Side-chain swaps in a nanobody against a Bizionia DUF4625 protein

The target was a DUF4625 domain-containing protein from Bizionia, possibly a single domain of it: MKKLIICLFAILTVSCSLSDDTETTYIELLPIESATVPEEFVRGETYDILVRFKIPTECHAYKDIYMQTEIGSVMIAIMSTVYSGDFDCPIINTDNTVEKSFTFKPLNQDLYVLKFWLGLNADGEDDYLIFEVPVVD

The starting binder was a nanobody of 115 residues: QVQLQESGGGLVQPGGSLRLSCAASGSIDNFDQMGWYRQPPGKQREWVATILSGGITFYADSVKGRFAISRDNAKNTVYLQMNDLKPEDTAVYYCNAAEGREGSWGQGTQVTVSS

Modelled complex:
């Protein structure tokens, strides 16, 4: 009788402690759905550039707009925090488009190329929504 | 679930370099995003760098320009090249593979930057 109780408690405690109490987070880049970008910039003026994206599951949370300066362009994507553990993460199937913005001030260049990351295309390559925005004085 | 094993940690002087490796037990081709995280002494785990299956890399501000993440799908391995190391880079470094909504973590490798 005592041997059975010890085995059951050990199995139960190990399972409960390891699976139910652990929550971790990681970073996931989310694709942009669309953006609102002016047709031209006036040099030295500050603009709010709008980006729209979807949160794919209830375990994803918006973290930040990630921008990476490249040669001749700026790449833009969405950073999210993903909460993971021994729990369900329902897919969000409703229209839940989120809109965020970043500021941009054109200074030294006559043209800015903004590349908004769309995720992978059918060939498994990164795809972009590209805006070529001239700067006027 | 994929198993991850970090290696390449150690003791290094400020300004030095280390290359961390994260070996996966299976193919990483299907992992859209893989990353490095670190836990400094007495602090919470923080994000360091991520690499996408398409090759995009992105970094925390504190390591941008000094660290480089790369992947070798043929070897099922992700790397973190760490250059110009500083005492604040001292931490246990963890690899993560995000597959679907469940992440897999390695057990970590210690990096200590000290004079």
């Amino acid at each position: 009788m005592k041997k059975l109780i010890i085995c059951l408690f050990a199995i139960l405690t190990v399972s409960c402690s390891l699976s139910d109490d652990t929550e971790t987070t990681y970073i996931e880049l989310l694709p942009i759905e669309s953006a609102t970008v002016p047709e031209e910039f006036v040099r030295g003026e500050t603009y709010d550039i709008l980006v729209r994206f979807k949160i794919p599951t209830e375990c994803h949370a918006y973290k930040d707009i990630y921008m990476q300066t490249e040669i001749g362009s700026v790449m833009i994507a969405i950073m999210s925090t993903v909460y993971s553990g021994d729990f369900d993460c329902p897919i969000i199937n409703t229209d839940n488009t989120v809109e965020k913005s970043f500021t941009f001030k054109p200074l030294n260049q006559d043209l800015y190329v903004l590349k908004f990351w769309l995720g992978l295309n059918a060939d498994g390559e990164d795809d972009y929504l590209i805006f070529e925005v001239p700067v006027v004085d | 679930q994929v198993q991850l094993q970090e290696s390449g940690g150690g003791l290094v002087q400020p300004g030095g370099s280390l290359r961390l490796s994260c070996a996966a037990s299976g193919s990483i081709d299907n992992f859209d995003q893989m990353g490095w995280y670190r836990q400094p002494p007495g602090k919470q785990r923080e994000w360091v760098a991520t690499i996408l299956s398409g090759g995009i890399t992105f970094y925390a501000d504190s390591v941008k320009g000094r660290f480089a993440i790369s992947r070798d799908n043929a070897k099922n391995t992700v790397y973190l090249q760490m250059n110009d190391l500083k005492p604040e880079d001292t931490a246990v470094y963890y690899c993560n593979a995000a597959e679907g909504r469940e992440g897999s973590w390695g057990q970590g490798t210690q990096v200590t930057v000290s004079s």

The site lay mostly on target strands, with hydrophobic residues such as Tyr26, Ile27, Leu29, Tyr66 and Trp117 alongside acidic Glu28 and Asp126. The binder met it with all three CDR loops and framework residues Tyr37 and Trp47. Numbering is sequential along each chain, with no antibody scheme. Every structure and binding outcome here was predicted, and none was measured. Each design was compared with the template, meaning the best design up to that point.

Put simply, S53R+T57Q+F58L was predicted to make the binder stick more tightly. All three swaps lay in CDR2. Leu58 rested against target Leu29 and Tyr66, as the larger phenylalanine had. Arg53 only grazed target Leu120 and Gly124, and Gln57, like the threonine before it, grazed target Tyr66 and Gln68. These nearly unchanged contacts did not single out a cause. This design became the template.

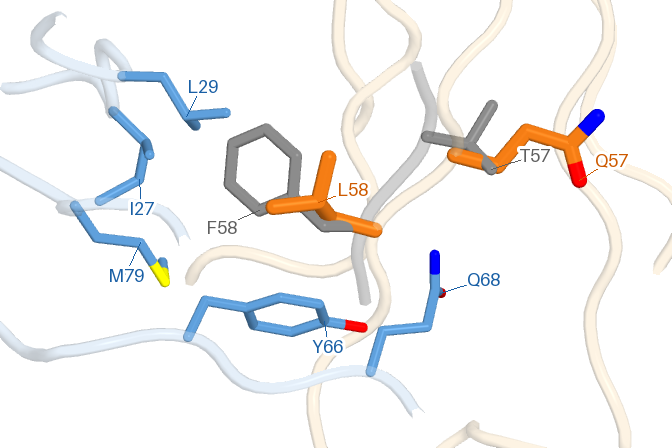
F58L and T57Q near target Ile27, Leu29, Tyr66, Gln68 and Met79, with old side chains gray, new ones orange and target residues blue. Dashes in these pictures mark polar contacts in a single prediction; the description keeps to bonds found in a majority of the models.

The I56M variant gained predicted affinity. In CDR2, Ile56 had lain against target Trp117, Asp126 and Tyr128. Methionine kept both aromatic partners and traded the aspartate for target Met75. Its longer, unbranched chain probably reached further into this hydrophobic patch. The swap joined the template.

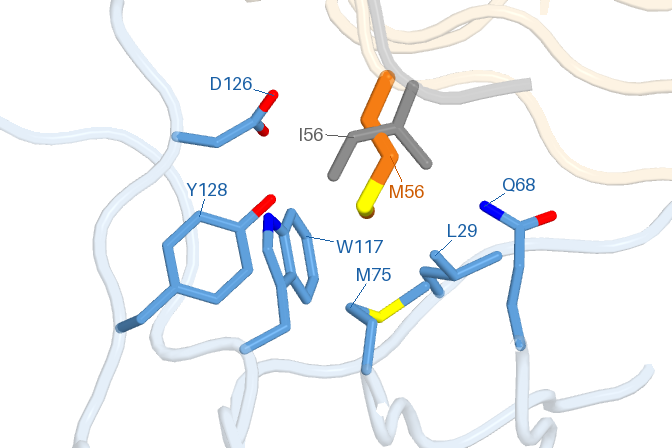
I56M among target Leu29, Gln68, Met75, Trp117, Asp126 and Tyr128.

D32F+L58F+Y59F strongly disfavored binding in the model. Phe32 in CDR1 touched target Leu120 as aspartate had, and Phe58 added target Ile27 to its partners, but Phe59 lost the backbone hydrogen bond to target Tyr66. Binder Gln33 also left target Glu28 and Leu29, moving its hydrogen bond from the Leu29 backbone to that of Ile27. The added bulk may have shifted the binder, though no single swap could be blamed. The template stayed.

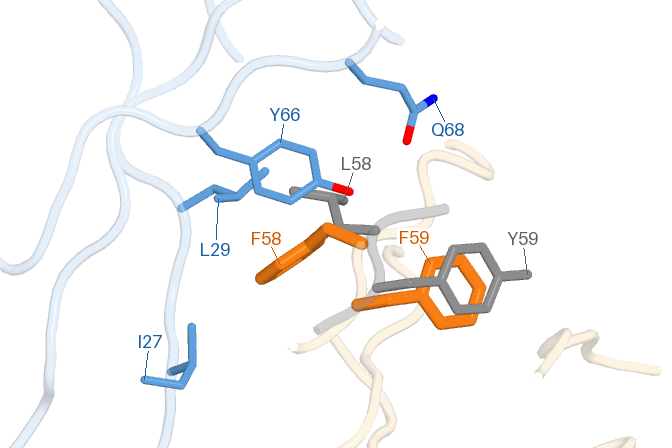
L58F and Y59F near target Ile27, Leu29, Tyr66 and Gln68.

The computed verdict on Q57K was that it mattered little. In the template's model, Gln57 made a backbone hydrogen bond to target Gln68, whereas lysine only brushed that residue and Tyr66. This CDR2 position apparently accepted another long polar side chain even without the bond. Glutamine was retained.

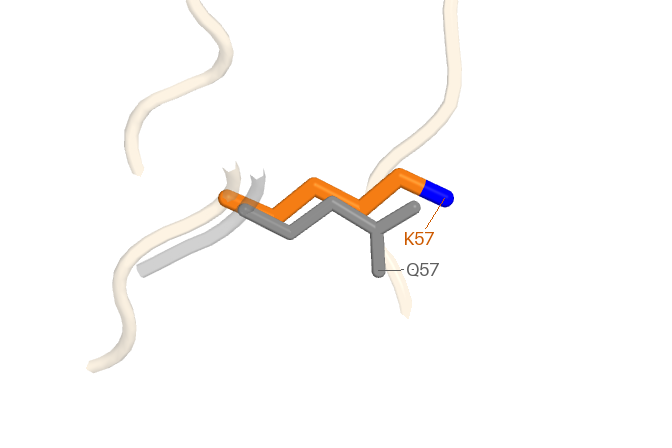
Q57K, with no target residue close enough to be drawn.

L52Y+G54Y+L58Y was predicted to make the binder stick far less tightly. Leu52 had lain against target Leu29 and Trp117, Leu58 against target Leu29 and Tyr66, and Gly54 close to the target stretch from Gly124 to Asp126. The variant could not be placed reliably, so its contacts were unknown. Three new rings in CDR2 may have been more than the surface could accommodate, and none was kept.

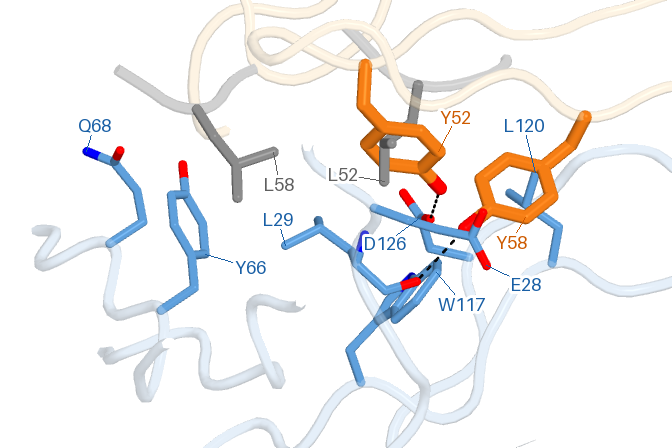
L52Y and L58Y with target Glu28, Leu29, Tyr66, Gln68, Trp117, Leu120 and Asp126.

The Y59S variant kept about the same predicted affinity. Serine preserved the hydrogen bond to target Tyr66, which used the binder's backbone and so needed no ring. Framework Lys64 of the binder lost its contact with that tyrosine at little apparent cost. The template kept Tyr59.

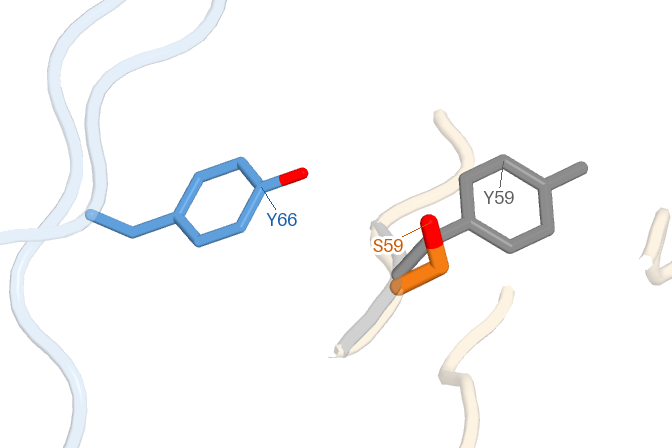
Y59S beside target Tyr66.

On its own, L58F disfavored binding in the prediction. The ring kept leucine's partners, target Leu29 and Tyr66, and added target Met75 and Ala77, while binder Leu52 lost touch with Leu29. Touching more residues therefore did not mean fitting better, and the rigid ring may have crowded its surroundings. This reversal suggested that F58L had contributed to the first design's gain. Leucine stayed.

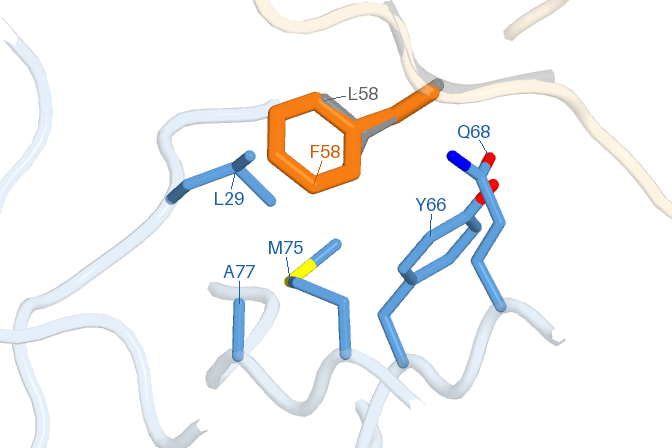
L58F among target Leu29, Tyr66, Gln68, Met75 and Ala77.

For G54L+L58Y+R101S, the computed verdict was severely detrimental. The swaps put bulk where glycine had been, placed a ring at 58, and removed the CDR3 arginine that had hydrogen bonded to the backbone of target Phe87. No trustworthy arrangement of the complex emerged, so crowding in CDR2 and loss of the arginine remained only possible causes. The design was set aside.

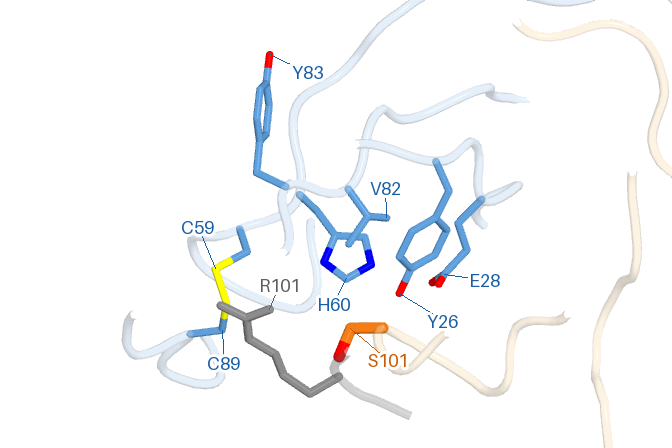
R101S, with the variant laid onto the earlier design's pose, near target Tyr26, Glu28, Cys59, His60, Val82, Tyr83 and Cys89.

Put simply, R101A was expected to make the binder stick less tightly. Alanine touched target Cys89, and both it and binder Glu102 formed backbone hydrogen bonds to target Tyr26. These apparently did not make up for the arginine, whose long, charged side chain could reach the backbone of target Phe87. Arg101 was retained.

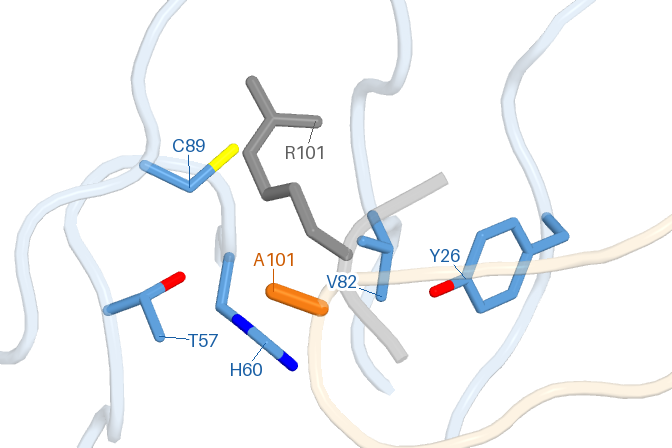
R101A, with the old binder laid onto the new pose, near target Tyr26, Thr57, His60, Val82 and Cys89.

The G54S variant gained affinity in the model. Glycine had only skirted target Leu120, Gly124, Glu125 and Asp126. Serine settled against Glu125 and hydrogen bonded to Asp126. Binder Met56 also picked up Asp126, while binder Arg53 lost contact with target Leu120. A small hydroxyl side chain plausibly suited this acidic stretch because it could donate a hydrogen bond without demanding much room. This design became the template.

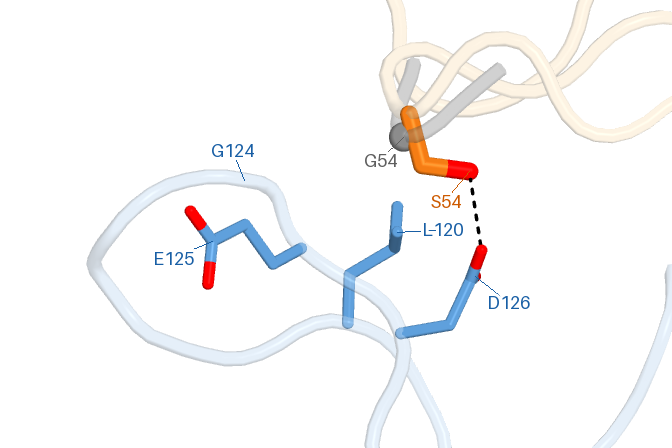
G54S beside target Leu120, Gly124, Glu125 and Asp126.

D32K+L52F+G103P was computed to disfavor binding. Lys32 exchanged aspartate's contact with target Leu120 for a salt bridge to target Glu28. Phe52 lay against target Leu29, where leucine in this template had touched Trp117, and Pro103 in CDR3 made closer contact with target Tyr26 than glycine had. Binder Gln33 again left target Glu28 and Leu29 for the Ile27 backbone. A new salt bridge was thus no guarantee of improvement, although the three effects could not be separated. None was carried forward.

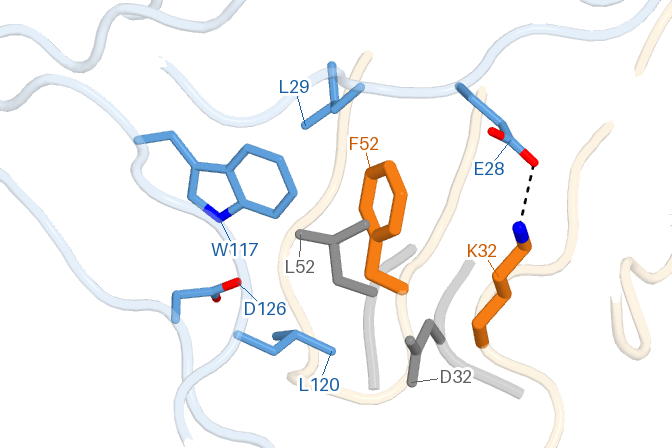
L52F and D32K near target Glu28, Leu29, Trp117, Leu120 and Asp126.

The predicted verdict on Q57L was detrimental. Both side chains made only glancing contact with target Tyr66 and Gln68, so the direct contacts did not explain it. Elsewhere, binder Gln33 lost its packing against target Leu29 and binder Met56 lost target Asp126. Since lysine had been tolerated, this largely unburied position may have preferred a polar side chain. Gln57 stayed.

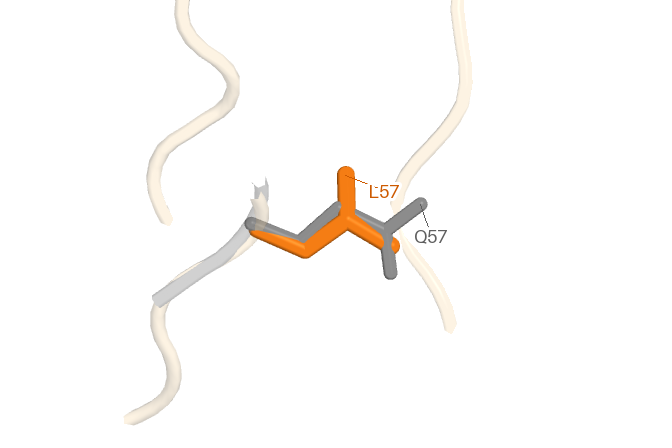
Q57L, with no target residue near enough to be shown.

Y59D was predicted to leave the binder sticking about as before. Aspartate, like serine, kept the backbone hydrogen bond to target Tyr66, and binder Lys64 switched from packing against that tyrosine to hydrogen bonding with it. The side chain at 59 again seemed to matter little, and the template was unchanged.

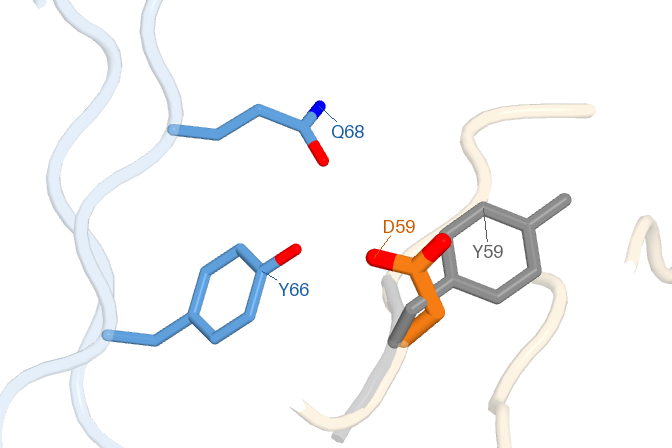
Y59D near target Tyr66 and Gln68.

The L52M variant roughly kept its modelled affinity. Methionine preserved leucine's contact with target Trp117 and also reached target Leu29, while binder Gln33 stopped packing against Leu29 and gained a hydrogen bond to the target Ile27 backbone. One flexible hydrophobic side chain seemed able to stand in for another. Leu52 was retained.

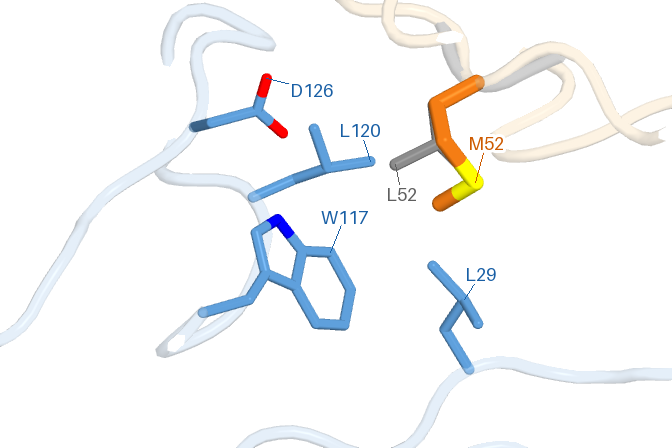
L52M among target Leu29, Trp117, Leu120 and Asp126.

N96L, in CDR3, had an essentially neutral influence on predicted binding. Leucine lay against target Tyr26 as asparagine had. Binder Gln57 and Lys64 gained hydrogen bonds to target Gln68 and Met67 respectively, while binder Asp32 lost target Leu120. Binder Gln33 left target Glu28 and moved its hydrogen bond from Leu29 to Ile27, which suggested that this shift alone did not explain earlier losses. The swap was not kept.

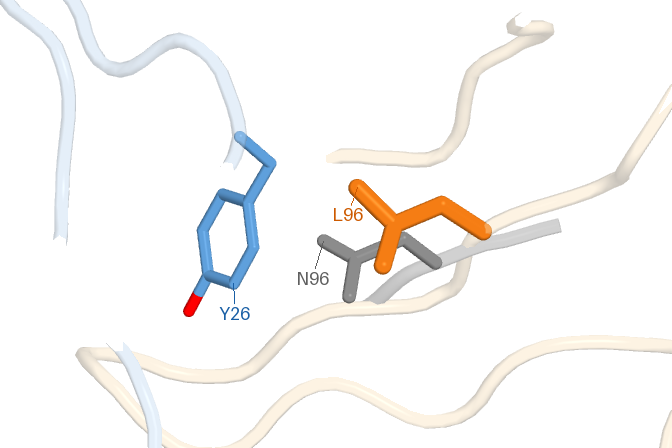
N96L beside target Tyr26.

The best design overall carried S53R+G54S+I56M+T57Q+F58L, all in CDR2. It was predicted to bind far better than the starting nanobody, with a confidently modelled interface: QVQLQESGGGLVQPGGSLRLSCAASGSIDNFDQMGWYRQPPGKQREWVATILRSGMQLYADSVKGRFAISRDNAKNTVYLQMNDLKPEDTAVYYCNAAEGREGSWGQGTQVTVSS

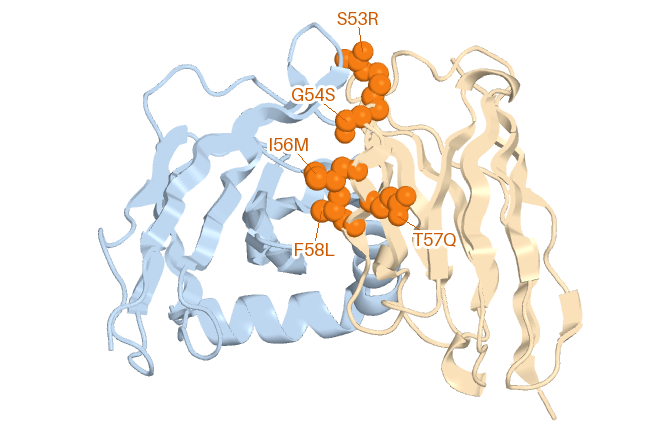
The whole final complex, with the target pale blue, the binder pale orange and side chains that differ from the start as orange spheres.

For this target, the predictions favored flexible hydrophobic side chains in CDR2: leucine at 58 against target Leu29 and Tyr66, methionine at 56 against target Met75 and Trp117, and leucine or methionine at 52 against Trp117. Beside them, they favored a small hydrogen bond donor at 54, facing target Asp126. They also preferred glutamine or lysine to leucine at 57, and arginine to alanine at 101, although Arg101 was not among the final model's main contacts.

The rest of the interface rested on binder Gln33 and Tyr37, which hydrogen bonded to the target backbone at Leu29 and Ile27, on binder Trp47 against target Ile27, Tyr66 and Met79, and on binder Asn96, Ala98 and Trp105 against target Tyr26. Of these, only 96 was varied, and it tolerated leucine. Position 59 contributed through its backbone and accepted serine or aspartate. The predictions argued against phenylalanine at 58 and against loading CDR2 with several bulky side chains at once, though large residues at 54 and rings at 52 were only ever tried in combination.